The surface covered by this nanobody lay on a Bacillaceae acyl-CoA thioester hydrolase. It took in the N-terminal strand, the end of a nearby helix with the loop that follows it, and the C-terminal helix and tail.

Target sequence: MHKTTSRIQIRYGETDQMGVVYHANYVIYLEIGRTDFLASLGFKYNEMEESGYVSPVLSIDVHYKKALRYGDTATVYTWLEAYDGLKMTYGYTIVNENGETAVAAKSVHLCVTREGFRPVRVRTAFPELNKAYKLVLEGDA

Starting nanobody, numbered sequentially along the chain: EVQLVESGGGLVQTGDSLRLSCAASGSDFPFFVMAWFRQAPGKQRELVARVYLKGLTFYADFAKVRFTISRDTAKQTVYLQMSSLRPEDTAVYYCAVIDNPDYYWGQGTQVTVSS

Folding the sequences together gives this model.
């Protein structure tokens, strides 16, 4: 399974009154991981969106297990969990410096037209991405 | 550390062919993506082509007809066969690998196509 890693330097402004990362900021770390996952395959969201299609989030599922603090370095592992040509499901784990899981998450995405937000199949909007995702999901690259 | 060494550049005339090579080292495992980019003077670096470990290829529009990317996984080497070269193809050609999620770059090899 192709997994990407993204290093996150926890910033002071991302922490809350308890001195730990405020729970909503973990969603931003997932986006960083997802962007790096695309980059590891040679794709960038901004270049893909120039073609007239965008990929909105349908849902995010996040499970918080351990806290992260200002000054920590966290690692986001990101992979393609499922892909059916229409929906893309990403899996994530965020680990602390000791390799312990801080967050486990999944997100589900569609591809839609920029105008009108109509769902389209990925092979129509991003044919090269469709091929790369099929390759990655076969699991043995 | 990851190291990339390009070769095969040079001065050629319009219509000629060239084959670029790039040997990669510094990883115990094959790189998932290997690529060629180019940069003309005063322009931004642009993708020419990439090849995935299982042989899937992707080409920029200008390269689709005239250029062929390939790799030898056992040698950790990527090639770019360029044909029907034009003056517009004059650039420094850079080998790249993507190692999760970072790009690593070679020093580049000059290709100059005269009229």
């Amino acid at each position: 399974m192709h997994k990407t890693t993204s290093r996150i330097q926890i910033r002071y402004g991302e922490t809350d009154q308890m001195g730990v990362v405020y729970h909503a900021n973990y969603v931003i770390y997932l986006e960083i991981g997802r962007t790096d996952f695309l980059a590891s395959l040679g794709f960038k969201y901004n270049e893909m969106e120039e073609s007239g299609y965008v990929s909105p989030v349908l849902s995010i599922d996040v499970h918080y297990k351990k806290a992260l603090r200002y000054g920590d370095t966290a690692t986001v592992y990101t992979w393609l969990e499922a892909y059916d040509g229409l929906k893309m499901t990403y899996g994530y784990t965020i680990v602390n410096e000791n390799g312990e899981t801080a967050v486990a998450a999944k997100s589900v995405h569609l591809c839609v037209t920029r105008e009108g937000f109509r769902p389209v199949r990925v092979r129509t909007a991003f044919p090269e991405l469709n091929k790369a995702y099929k390759l990655v999901l076969e699991g043995d690259a | 550390e990851v190291q990339l060494v390009e070769s095969g550049g040079g001065l050629v005339q319009t219509g000629d062919s060239l084959r670029l090579s790039c040997a990669a080292s510094g990883s115990d495992f094959p790189f998932f993506v290997m690529a060629w980019f180019r940069q003309a003077p005063g322009k931004q670096r642009e993708l020419v082509a990439r090849v995935y470990l299982k042989g899937l290829t992707f080409y920029a529009d200008f390269a689709k007809v005239r250029f062929t990317i390939s790799r030898d996984t056992a040698k950790q080497t990527v090639y770019l066969q360029m044909s029907s070269l034009r003056p517009e193809d004059t650039a420094v050609y850079y080998c790249a690998v993507i190692d999760n999620p970072d790009y690593y770059w070679g020093q580049g090899t000059q290709v100059t196509v005269s009229s």

All structures and effects came from comparing computed models of the complex, and none was measured.

## Phe32 to Met

When Phe32 to Met was introduced in CDR1, the predicted verdict for binding was an improvement. The phenylalanine had rested against target His2, Leu41, Val136 and Ala141, whereas methionine kept only His2. A shrinking footprint did not explain the gain, though a flexible, unbranched chain may have fitted more easily between the target's termini. This mutant became the current lead.

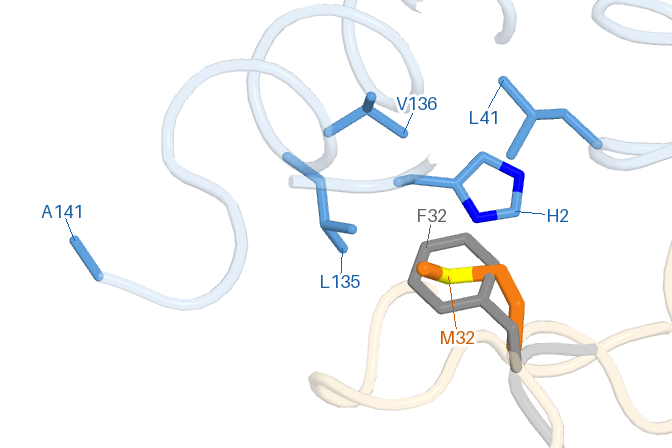
Phe32 to Met, with the old side chain in gray, the new one in orange, and target His2, Leu41, Val136 and Ala141 in blue. These views use one predicted model apiece and draw its polar contacts as dashes; the text goes by what most predictions agree on, which may be fewer bonds.

## Ile98 to Leu

With Ile98 to Leu in CDR3, the binder's modelled hold on the target loosened sharply. Isoleucine had sat against target Ser40 near the end of the helix, and the mutant could not be placed reliably. Since these side chains are isomers, shape was the likely issue, perhaps the loss of the branch next to the backbone. Ile98 stayed.

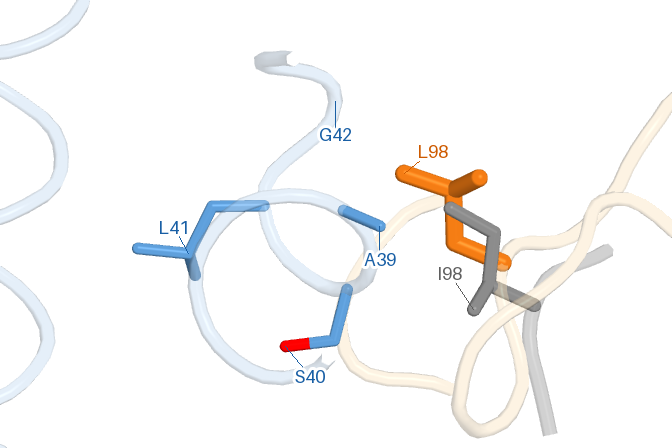
Ile98 to Leu beside target Ala39, Ser40, Leu41 and Gly42.

## Asn100 to Leu

Next came Asn100 to Leu in CDR3, and the predicted call was greatly reduced binding. In the starting design, the asparagine had hydrogen-bonded to the backbone of target Lys3 and Thr5. Leucine gave no trustworthy binding mode. A hydrocarbon side chain cannot satisfy the exposed backbone of a strand, which probably accounted for the loss. The substitution was dropped.

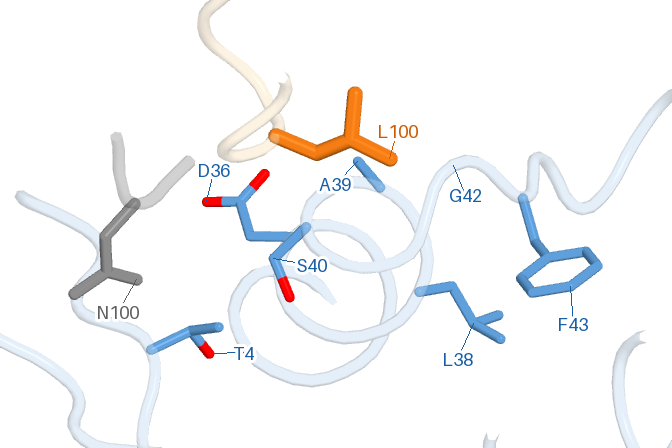
Asn100 to Leu, laid onto the earlier design's pose, with target Thr4, Asp36, Ala39 and Ser40.

## Pro101 to Val

With Pro101 to Val built into CDR3, the target was predicted to find the nanobody a much tighter partner. Proline had touched only target Asp36. Valine kept that contact and also reached Thr4, spanning helix and strand, while binder Arg50 regained a contact with target Phe43 seen in the starting design. Both the branched side chain and release from proline's backbone constraint may have helped. Val101 joined Met32 in the current lead.

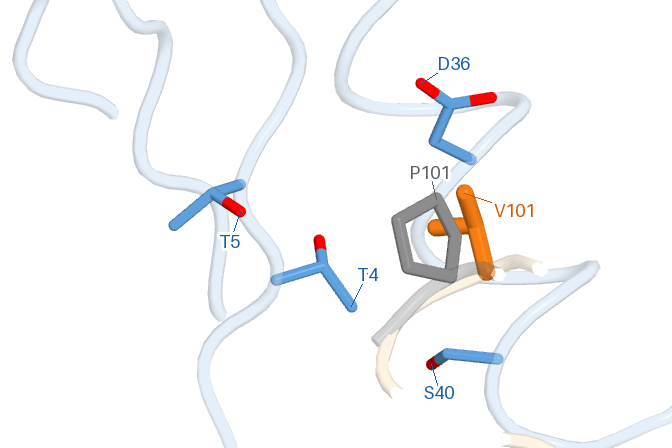
Pro101 to Val with target Thr4, Thr5, Asp36 and Ser40.

## Tyr52 to His

For Tyr52 to His in CDR2, the computed verdict was severe impairment. Tyrosine had hydrogen-bonded to the backbone of target Leu41 and lain against Leu41 and Ala132. Histidine preserved the bond but not the packing, and binder Arg50 and Val101 slipped from target Phe43 and Thr4, respectively. The hydrogen bond was apparently insufficient without the larger, less polar ring. Tyr52 was retained.

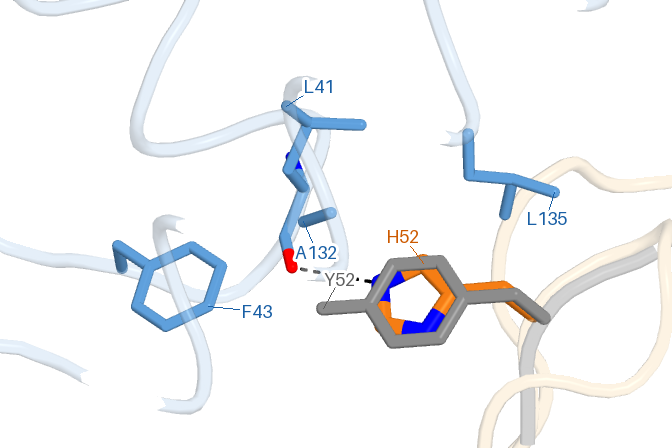
Tyr52 to His among target Leu41, Phe43, Ala132 and Leu135.

## Arg50 to Ser

With Arg50 to Ser in CDR2, the predicted grip became far weaker. Arginine had stretched along target Gly42 and Phe43 and hydrogen-bonded to the Gly42 backbone. No dependable complex emerged with serine, which was presumably too short to reach this loop. The current lead stood.

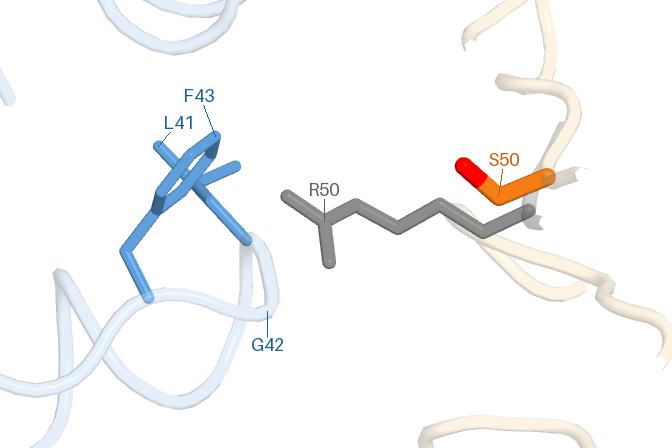
Arg50 to Ser opposite target Leu41, Gly42 and Phe43.

## Tyr52 to Asn

The next mutant carried Tyr52 to Asn, and the prediction was a large drop in binding. Tyrosine had engaged target Leu41 and Ala132, but the asparagine mutant's placement was too uncertain to read contacts from. Together with histidine, it suggested that a smaller polar group could not replace a ring lying between the target's helices. The tyrosine was kept.

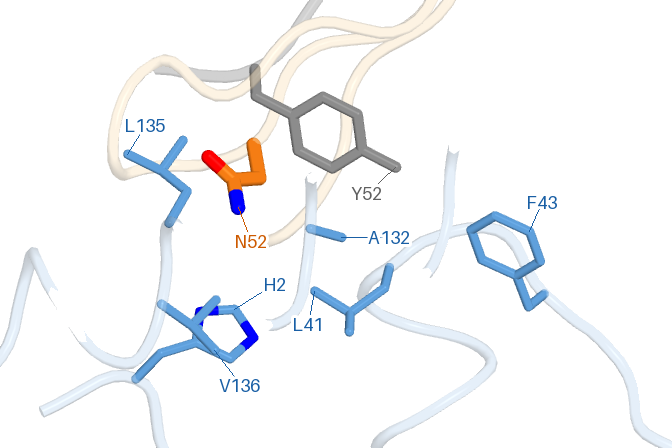
Tyr52 to Asn with target Leu41, Phe43, Ala132 and Leu135.

## Met32 to Val

Met32 to Val made the nanobody a much looser predicted partner. Valine still met target His2 and added Ala141, but elsewhere binder Tyr52, Leu56 and Val101 lost target Ala132, Leu135 and Thr4, respectively. The short, branched side chain may have changed how the whole nanobody sat. Met32 remained.

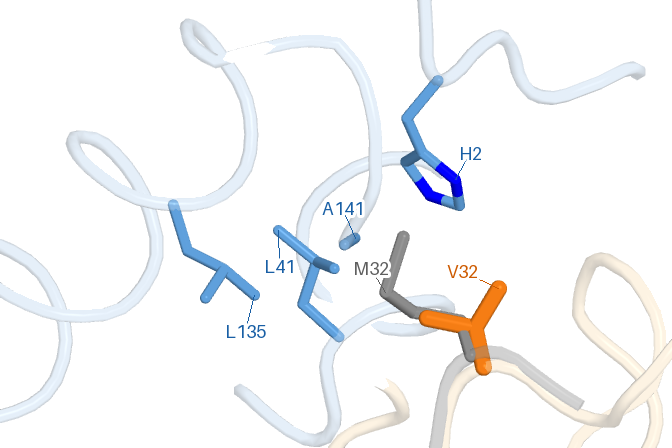
Met32 to Val near target His2, Leu41, Leu135 and Ala141.

## Leu56 to Phe

When Leu56 to Phe was introduced in CDR2, the modelled verdict was impairment. Leucine had nestled against Lys131, Ala132 and Leu135 on the target's C-terminal helix. Phenylalanine gave up Leu135, and binder Val101 parted from target Thr4. A flat, rigid ring seemed to follow this helical face less well, and it was not carried forward.

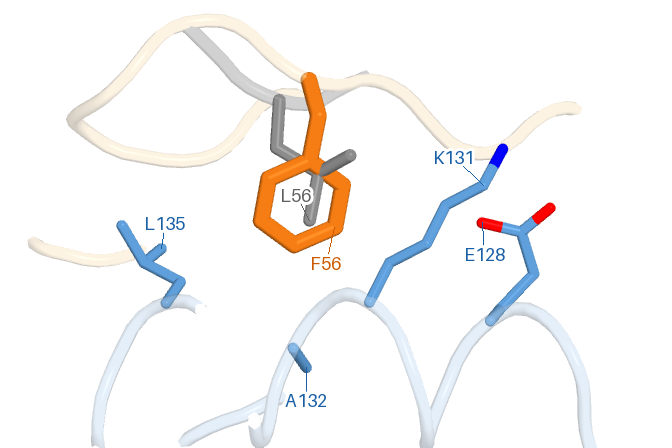
Leu56 to Phe alongside target Glu128, Lys131, Ala132 and Leu135.

## Asn100 to Asp

With Asn100 to Asp, the computed hold slackened greatly. In the current lead, asparagine had packed against target Thr5 and hydrogen-bonded to both its backbone and its side chain. Aspartate kept the bonds but lost the packing, and binder Val101 again left target Thr4. The cost of partly burying a charge, along with the missing amide donor, may explain why so similar a shape fared so poorly. Asn100 stayed.

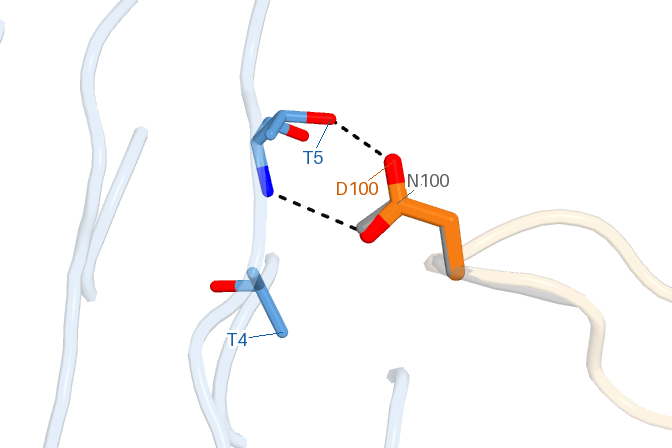
Asn100 to Asp next to target Thr4 and Thr5.

## Met32 to Phe

Then came the reversion Met32 to Phe, and the predicted call was reduced binding. Beyond target His2, the ring picked up Leu41 and Val136, while binder Tyr52 gained target Leu135 and binder Lys54 gained target Asp140. Binder Val101, however, lost target Thr4. Methionine had now outperformed phenylalanine with either proline or valine at position 101, so that loss was unlikely to be the whole reason. The current lead kept Met32.

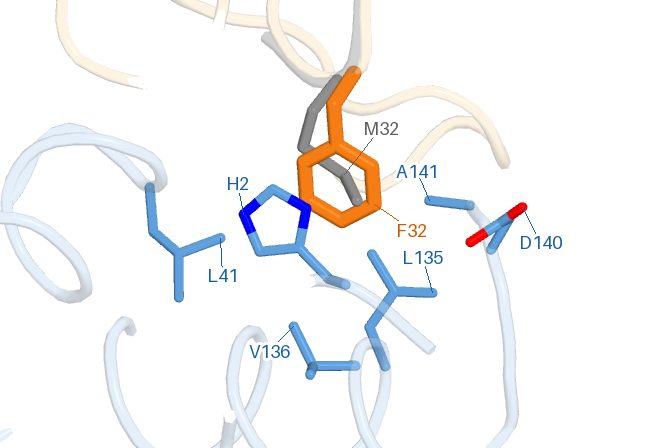
Met32 to Phe with target His2, Leu41, Val136 and Asp140.

## Val33 to Leu

Once Val33 to Leu was built into CDR1, the target was expected to find the binder a looser partner. Both side chains contacted target Leu41, but in the mutant binder Tyr52 no longer reached target Ala132. The extra bulk may have nudged the tyrosine aside. Val33 was retained.

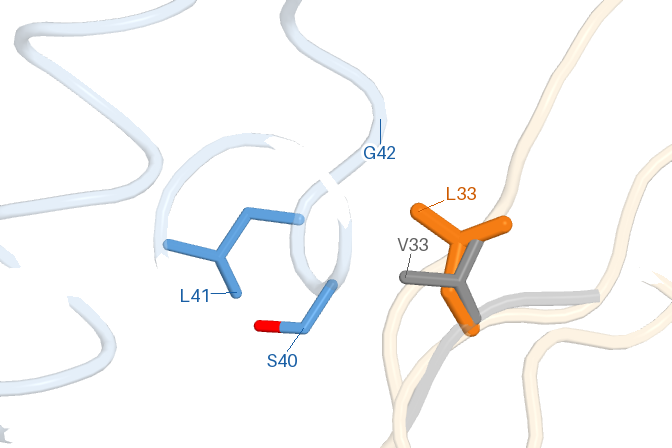
Val33 to Leu facing target Ser40, Leu41 and Gly42.

## Tyr103 to Trp

For Tyr103 to Trp in CDR3, the predicted verdict was improved binding. Either ring only grazed target Gly42, so the contacts offered no explanation. The larger indole might have steadied CDR3, but that was conjecture. Trp103 was carried forward with Met32 and Val101.

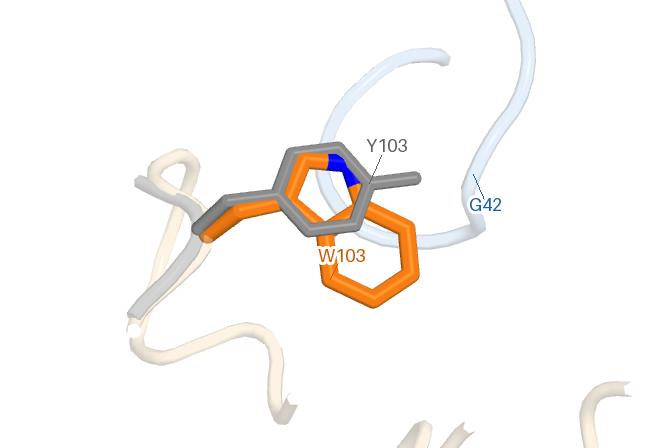
Tyr103 to Trp near target Gly42.

## Phe58 to Met

With Phe58 to Met in CDR2, the modelled hold was essentially unchanged. Phenylalanine had leaned on target Glu128 and Lys131, and methionine traded Lys131 for Phe43. Binder Arg50 lost its salt bridge to target Glu128, and binder Leu56 lost target Ala132. Either the new contact offset these losses or they mattered little. The current lead kept Phe58.

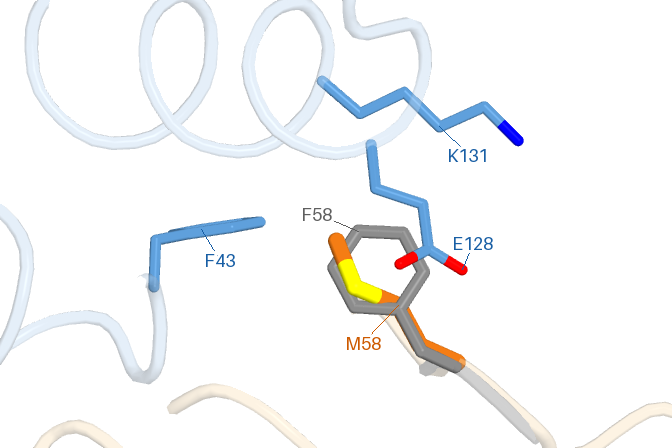
Phe58 to Met with target Phe43, Glu128 and Lys131.

## Asp99 to Glu

Asp99 to Glu followed in CDR3, and the predicted call was no appreciable effect on binding. Neither acid made a persistent contact with the target, which probably left room for the extra methylene. Binder Arg50 lost its contact with target Phe43 at no evident cost. The substitution was not adopted.

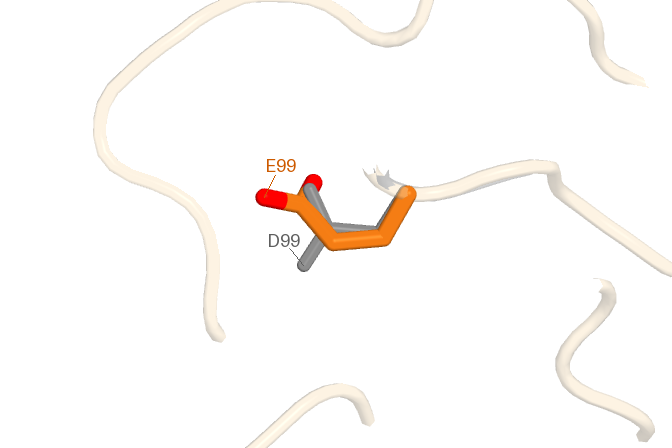
Asp99 to Glu, with no target residue close enough to be drawn.

## The resulting design and the target's preferences

The best design combined Phe32 to Met, Pro101 to Val and Tyr103 to Trp. Its interface was modelled with confidence, and it was predicted to bind far better than the starting nanobody.

Final sequence: EVQLVESGGGLVQTGDSLRLSCAASGSDFPFMVMAWFRQAPGKQRELVARVYLKGLTFYADFAKVRFTISRDTAKQTVYLQMSSLRPEDTAVYYCAVIDNVDWYWGQGTQVTVSS

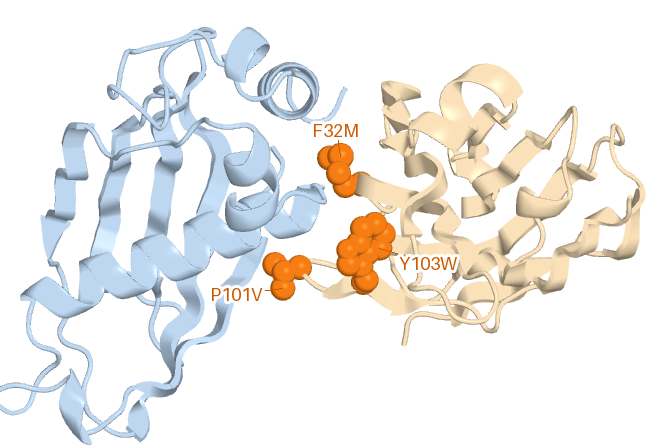
The whole final complex, with the target in pale blue, the binder in pale orange and the side chains that differ from the start as orange spheres.

The predictions favored a binder that combined hydrogen bonds to the target's exposed backbone with closely fitted packing. That called for a long arginine at binder position 50 to reach target Gly42, a tyrosine at 52 to both bond to and cover Leu41, and a neutral asparagine at 100 for Thr5. Beta-branched side chains suited the adjoining surface, with binder Ile98 on target Ser40 and binder Val101 across target Thr4 and Asp36. Loss of that Thr4 contact repeatedly accompanied weaker predicted binding.

Around this core, the models preferred a flexible methionine at binder position 32, a compact valine at 33, an aliphatic leucine at 56 and, for unclear reasons, tryptophan at 103. Positions 58 and 99 tolerated the conservative changes tried. The predictions argued against shortening Arg50 or Tyr52, moving the branch of Ile98, making position 100 hydrophobic or acidic, enlarging 33 or 56, and placing valine or phenylalanine at 32, even though both touched more of the target than methionine did.